# Minibinder mutations against a Tepidibacillus STAS/SEC14 domain protein

The starting design is a three-helix minibinder of 63 residues, which rests its first and third helices against a STAS/SEC14 domain-containing protein from Tepidibacillus. All structures and binding effects here are computed, not measured, and may be mistaken.

Target sequence: MEHPIIAYPSENRIEWSYRREDSVMLLLELIEKNLLLLQGKPFVFLVDIRLIRYILPDDKKIIFQLIHQIKSHGLVGLAYLVDFRNYIRMQTLISLNQLPFKEVVFKREDEARKYLNDLITDSLKKCIL

Starting binder sequence: DFKITREEAEEIIAEAQALAAGSGNEEIKQALDSMSEVLKTAPDENISEEFKEFMKEFDSIVN

Predicted complex (target, then binder):
């Protein structure tokens, strides 16, 4: 995959495959483009960190920078995909955060996507009532 | 099949302990400290199963 950030507008989801070699400037450009594809609708975000064996302070800084960039644009929920070595570490990190939306950690891609799909579907139901 | 060495498990727990040390979340700290003690005393052949069970327990604490 050569595009680290991809939007799935029909599913109200953006996915980010995190890699250390990606330029922060490029990532900021891509996130803005993908937000336009969502047309201001509520959405969910998947951050795939499975290629990172050990999350370093700089990784955390970059990941949270992008999250803060998008959180005011209709973000409803967030899931992280991690290698098992990062599961405990990532759970500890997010449990210490006080963000206005829920963050959940998964080891399996299908579980993460199911969670996010259920979350956005439930959010849209409340708007329709 | 899940496999982890004692050294890998201890490293993961120690890193999480360092992250939690600056927090007020006592339940997370106690869970990590308890697992650190388990890793010191458990036989090598039990490490993978102990860590697998801990991941389930920890998920329950944070979710």
């Amino acid at each position: 995959m050569e595009h680290p950030i991809i939007a799935y507008p029909s599913e109200n989801r953006i996915e980010w495959s995190y890699r250390r070699e990606d330029s922060v400037m490029l990532l900021l450009e891509l996130i803005e483009k993908n937000l336009l594809l969502l047309q201001g609708k509520p959405f969910v975000f998947l951050v795939d960190i499975r290629l990172i064996r050990y999350i370093l302070p700089d990784d955390k800084k970059i990941i949270f920078q992008l999250i803060h960039q998008i959180k005011s644009h209709g973000l409803v929920g967030l899931a992280y995909l991690v290698d098992f070595r990062n599961y405990i570490r990532m759970q500890t990190l997010i449990s210490l955060n006080q963000l206005p939306f829920k963050e959940v950690v998964f080891k399996r891609e299908d579980e993460a996507r199911k969670y996010l799909n259920d979350l956005i579907t439930d959010s849209l139901k409340k708007c329709i009532l | 099949d899940f496999k982890i060495t004692r050294e890998e498990a201890e490293e993961i727990i120690a890193e999480a302990q360092a992250l939690a040390a600056g927090s007020g979340n006592e339940e997370i700290k106690q869970a990590l400290d308890s697992m650190s003690e388990v890793l010191k005393t458990a036989p090598d052949e039990n490490i993978s199963e102990e860590f697998k069970e801990f991941m389930k327990e920890f998920d329950s604490i944070v979710n």

The site centers on the target's helical stretch from F84 to L96. The binder's F2 and I4 cover target F84. In helix 1, E8 and E15 form salt bridges with target R85 and R89, while I12 and L19 add nonpolar contact. Helix 3 lays F54, M55 and F58 against target I88, and its D59 hydrogen-bonds to target Y87 and Q91.

Each candidate carries mutations in the binder and is compared with the reference, the best design so far.

## A16L and N25M

This pair is predicted to bind worse than the starting design. Binder A16, in helix 1, only grazes target I88 and T92, and loop residue N25 brushes target L96. Leucine may crowd the space that alanine occupies, but the candidate has no reliable pose and neither mutation is tested alone.

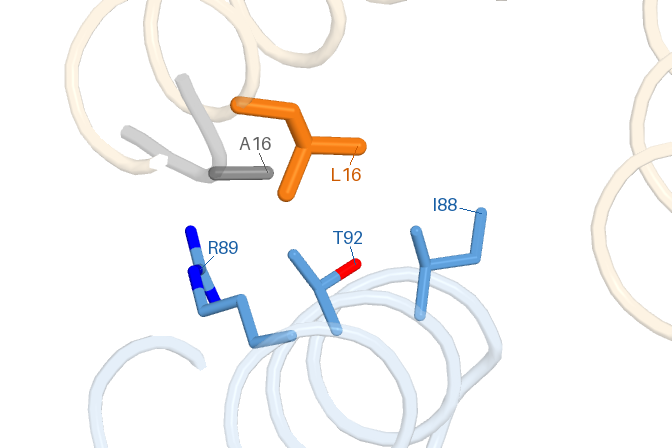
A16L near target I88, R89 and T92, with the old side chain gray, the new one orange and target residues blue. In every panel, a dashed line is a polar contact in that particular model; only those that persist from model to model count as bonds in the text.

## S23D

Predicted binding is about unchanged with S23D. The binder's loop serine lies against target L96, a nonpolar side chain that offers aspartate no charge partner. The new contacts cannot be modelled with confidence, and the starting design remains the reference.

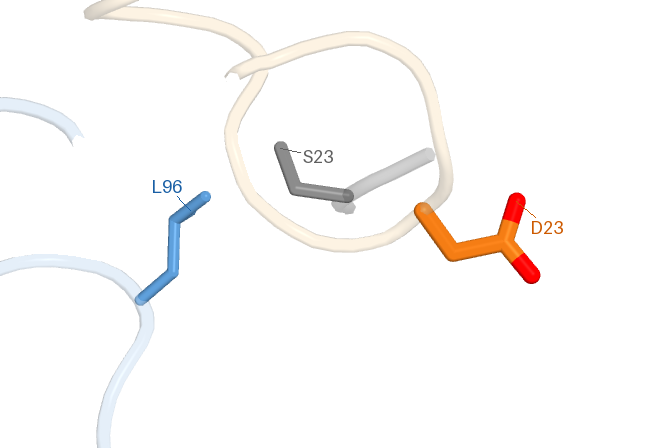
S23D beside target L96, overlaid on the earlier design's pose.

## I12R and L32S

Together, I12R and L32S are expected to reduce affinity. Binder I12 sits against target R85 and I88, while L32, in helix 2, just reaches target I88 and T92. No dependable pose emerges. The new arginine could repel target R85, and serine could weaken the binder's core.

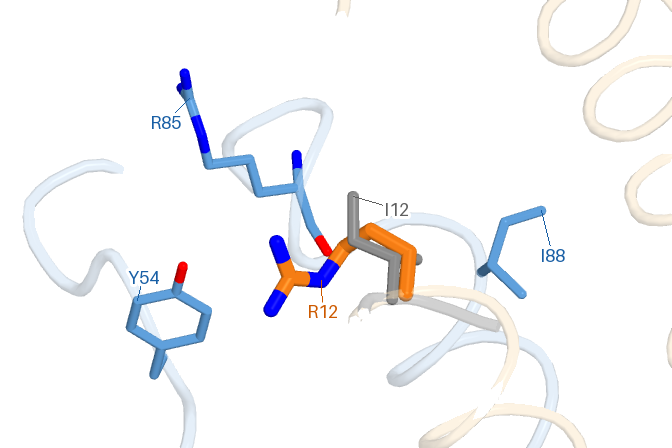
I12R among target Y54, R85 and I88, shown on the earlier design's pose.

## E8K and F51P

The calculation disfavors E8K with F51P. Lysine reverses the charge that pairs with target R85. Proline replaces a ring at the edge of target I88 and removes a backbone hydrogen-bond donor from helix 3. Either could be responsible, and the candidate's placement is uncertain.

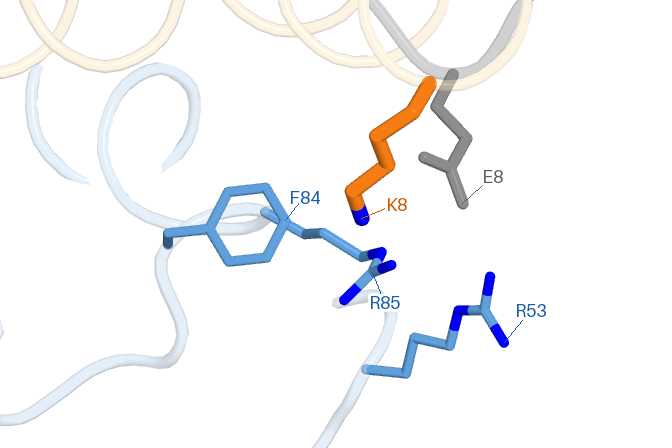
E8K near target R53, F84 and R85, superimposed on the earlier design's pose.

## E15D

E15D is predicted to boost binding greatly. The helix 1 glutamate already forms a salt bridge with target R89; aspartate, one methylene shorter, keeps it and also packs against the arginine. That closer fit plausibly explains the gain, even though binder S23 loosens its contact with target L96. This candidate becomes the reference.

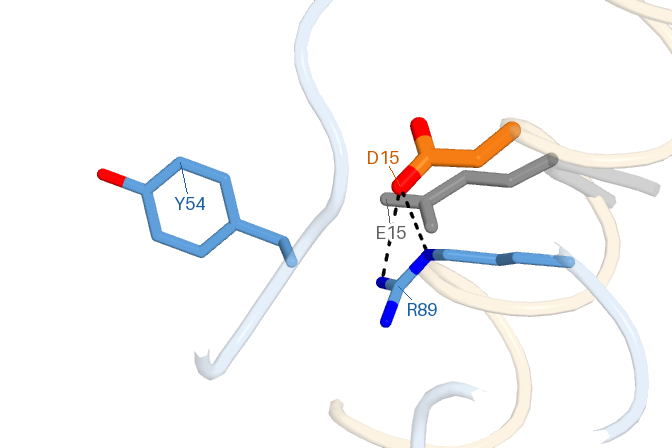
E15D with target Y54 and R89.

## D15P and S23G

This candidate is predicted to bind far worse. Proline removes the binder's acidic partner for target R89 and probably distorts helix 1. Glycine makes the loop more flexible where serine only skims target L96. The first seems the likelier cause, but no trustworthy pose is available to check.

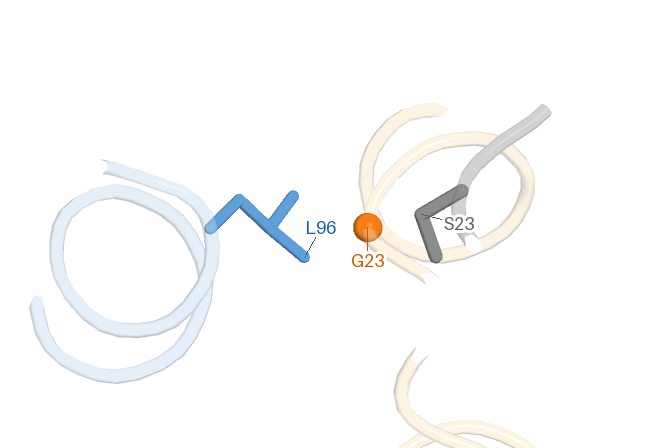
S23G next to target L96, placed on the earlier design's pose.

## K29L

K29L is expected to leave affinity much as it is. Neither lysine nor leucine at this helix 2 position makes lasting contact with the target, which probably explains the indifference. The E15D design remains the reference.

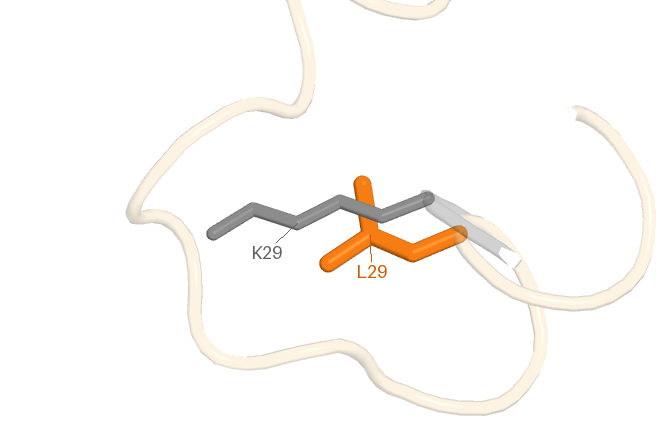
K29L, with no target residue near enough to draw.

## F51W and D59S

These helix 3 mutations are predicted to diminish binding sharply. Tryptophan makes fuller contact with target I88 than phenylalanine does, and binder S23 returns to target L96. However, the short serine loses aspartate's hydrogen bonds to target Y87 and Q91. Binder M55 also leaves target I88, and binder E8 loses a salt bridge that the reference makes to target R53. The added packing apparently cannot offset these losses.

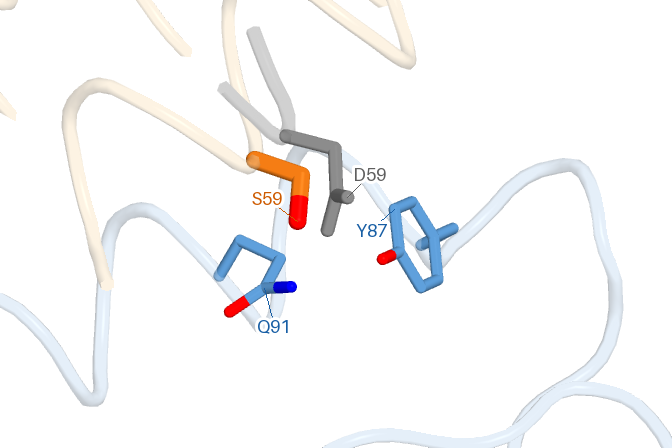
D59S facing target Y87 and Q91.

## I12V and I28V

The calculation disfavors this pair of valines. In the reference, binder I12 lies against target R85 and R89; the smaller valine contacts target I88 instead, and binder E8 loses its bridge to target R53. Position 28, in helix 2, only grazes target T92 and S95 either way, so position 12 is the more likely source of the decline.

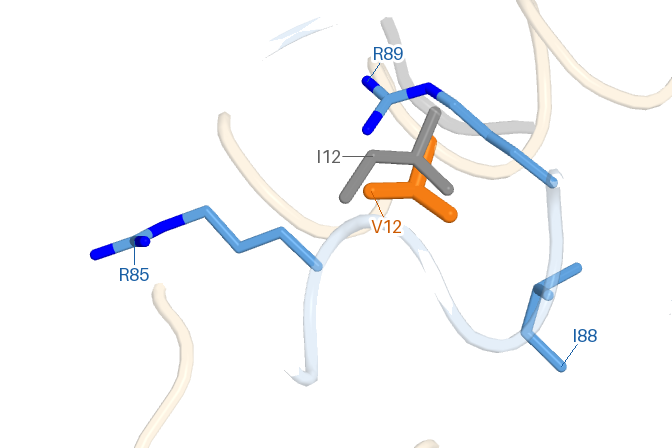
I12V among target R85, I88 and R89.

## F2E and S23A

Combined, these loop mutations are expected to enhance affinity substantially. Glutamate keeps phenylalanine's contact with target F84 and adds a salt bridge to target K107. Alanine settles against target L96, which serine scarcely reaches, and binder F51 gains contact with target F84. Both substitutions suit their neighbors chemically, though their shares of the gain are unknown. The new reference carries F2E, E15D and S23A.

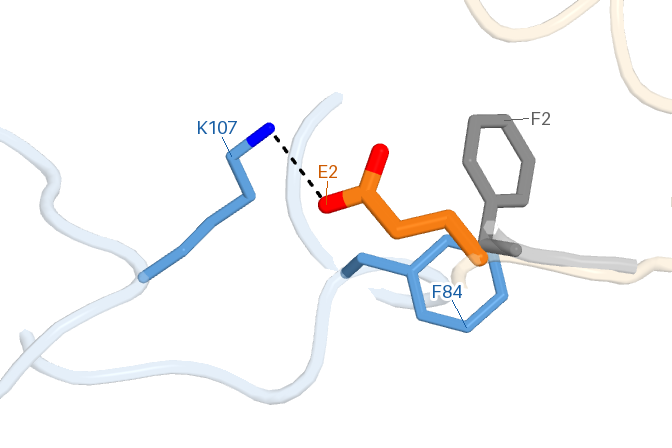
F2E with target F84 and K107.

## I12V and K40S

With I12V and K40S, the binder is predicted to bind much worse. Valine again gives up target R85 for I88, this time keeping R89. Binder D15 and L19 no longer pack against target R89, while A16 and L19 meet target T92 and binder N25 meets target L96. This suggests a less favorable seating of helix 1. Position 40, in helix 2, has no persistent target contact before or after, although an indirect effect is possible.

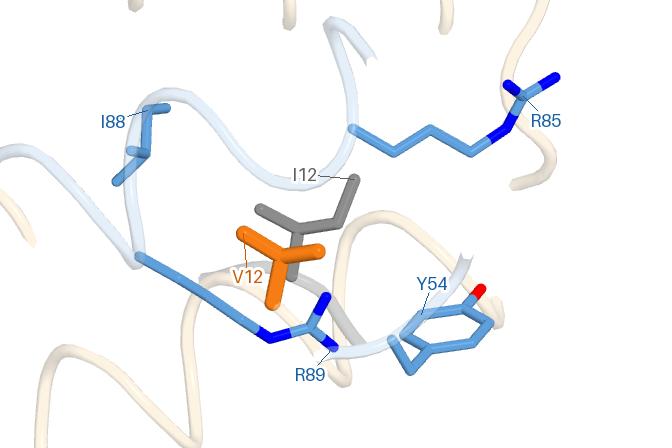
I12V surrounded by target Y54, R85, I88 and R89.

## L19M

L19M makes little difference to predicted binding. The flexible methionine in helix 1 keeps leucine's contact with target R89 and extends to T92 and L93. Binder A16 and V62 gain contact with target T92 and S95, respectively, but binder E8 loses its bridge to target R53. These changes may cancel, and the reference is kept.

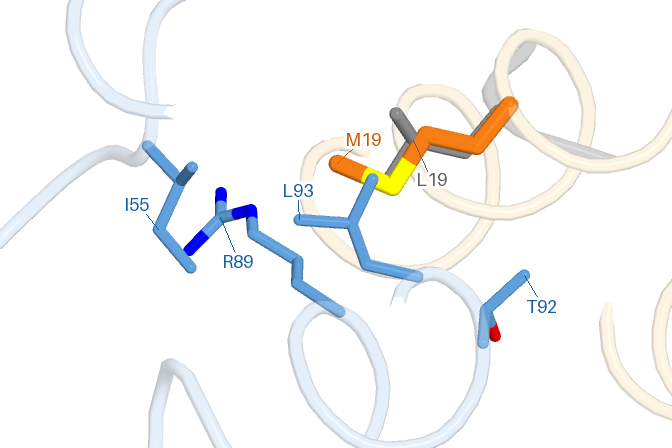
L19M near target I55, R89, T92 and L93.

## L19M and F58I

The calculation favors L19M paired with F58I. Methionine spans target R89 and L93. In helix 3, isoleucine retains phenylalanine's contacts with target I88 and Q91 and adds Y87. Binder I13 now reaches target I88, and binder N63 hydrogen-bonds to target K102. Since L19M alone is neutral, the gain appears to need F58I, perhaps because the smaller side chain lets the helices settle closer. Both mutations join the reference.

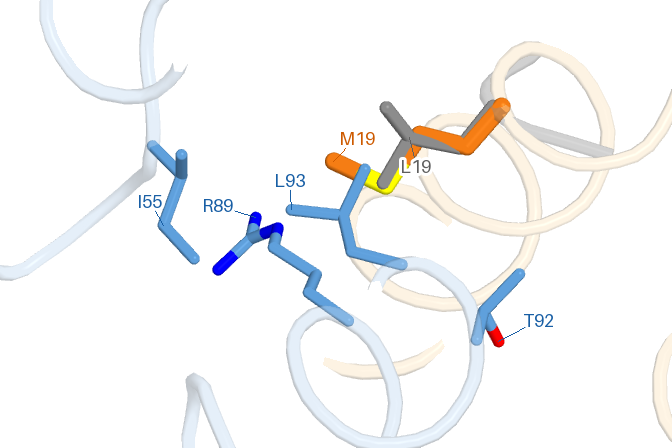
L19M, in the paired candidate, with target I55, R89, T92 and L93.

## E2R

E2R is expected to reduce affinity. Arginine still contacts target F84 but cannot pair with the positively charged target K107, and binder M55 loses contact with target F84. This single mutation supports the idea that the negative charge at position 2 matters.

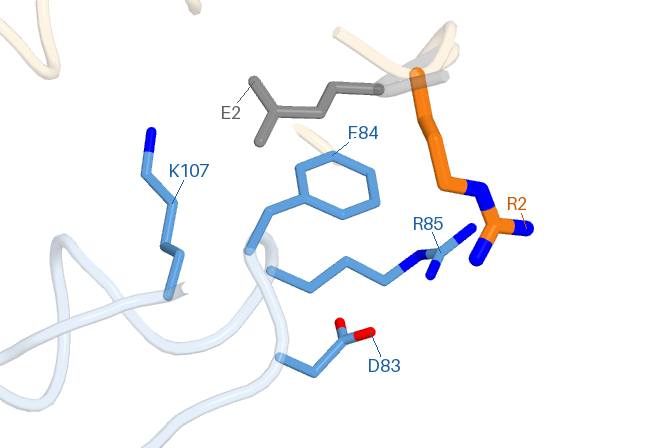
E2R near target D83, F84, R85 and K107.

## I13V and D15E

This helix 1 pair is predicted to diminish binding. Valine loses isoleucine's contact with target I88, although binder I12 picks it up. Glutamate keeps the salt bridge to target R89 without aspartate's packing, and binder D59 loses its hydrogen bond to target Q91. The result agrees with the earlier preference for aspartate, but I13V may contribute.

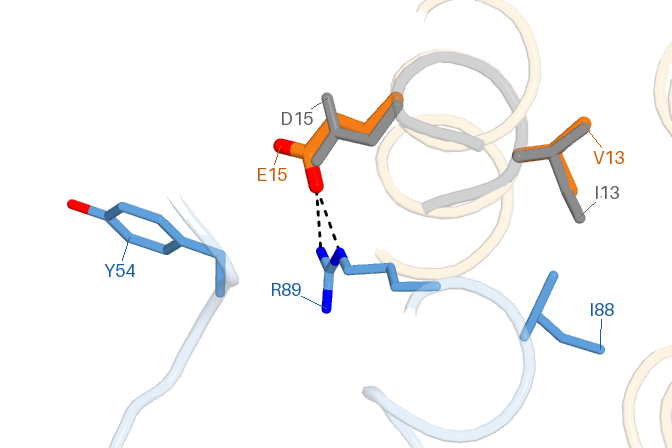
D15E and I13V with target Y54, I88 and R89.

## I12L and V62I

The calculation strongly disfavors I12L with V62I. Leucine keeps the contacts with target R85 and R89 and adds Y54. At the end of helix 3, isoleucine stays on target Q91 but trades I94 for S95, and binder I58 loses target I88. Poorer nonpolar packing along helix 3 is possible, but these contacts do not clearly explain so large a drop.

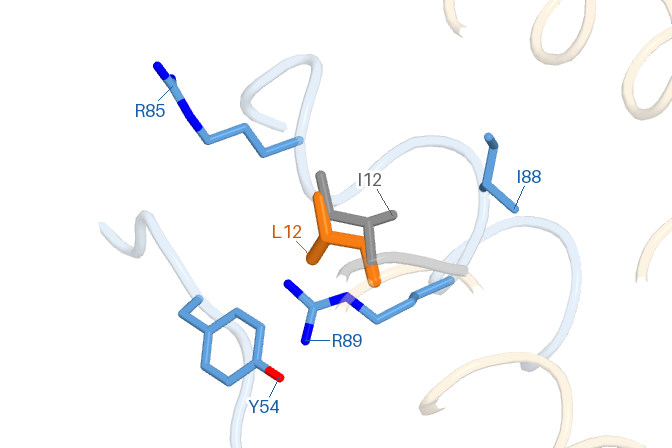
I12L among target Y54, R85, I88 and R89.

## The resulting design and what the target favors

The best design carries F2E, E15D, L19M, S23A and F58I. It is predicted to bind far better than the start, with a confidently modelled interface.

Final binder sequence: DEKITREEAEEIIADAQAMAAGAGNEEIKQALDSMSEVLKTAPDENISEEFKEFMKEIDSIVN

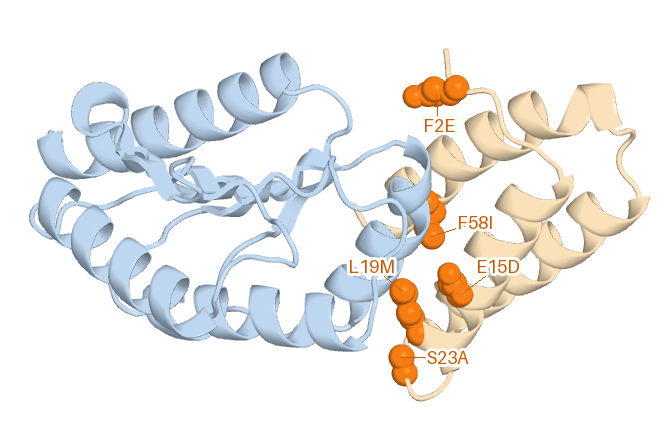
The final complex, with the target pale blue, the binder pale orange and side chains that differ from the start as orange spheres.

The predictions favor acidic residues facing the target's basic ones: binder E2 at K107, E8 at R85 and D15 at R89. The clearest evidence is for aspartate over glutamate at 15 and glutamate over arginine at 2.

The target's F84, Y87 and I88 call for nonpolar cover, supplied by binder I4, I13, F51, F54, M55 and I58. Further along, binder M19 meets target L93, the small A23 meets L96, and V62 meets I94. Binder D59 provides hydrogen bonds to target Y87 and Q91, and N63 to K102.

The predictions argue against positive charges near the target's basic residues, prolines within the helices, shortening D59 to serine and replacing I12, though most of this evidence comes from paired mutations. Extra contacts alone do not ensure better predicted binding, particularly when they displace existing salt bridges or hydrogen bonds.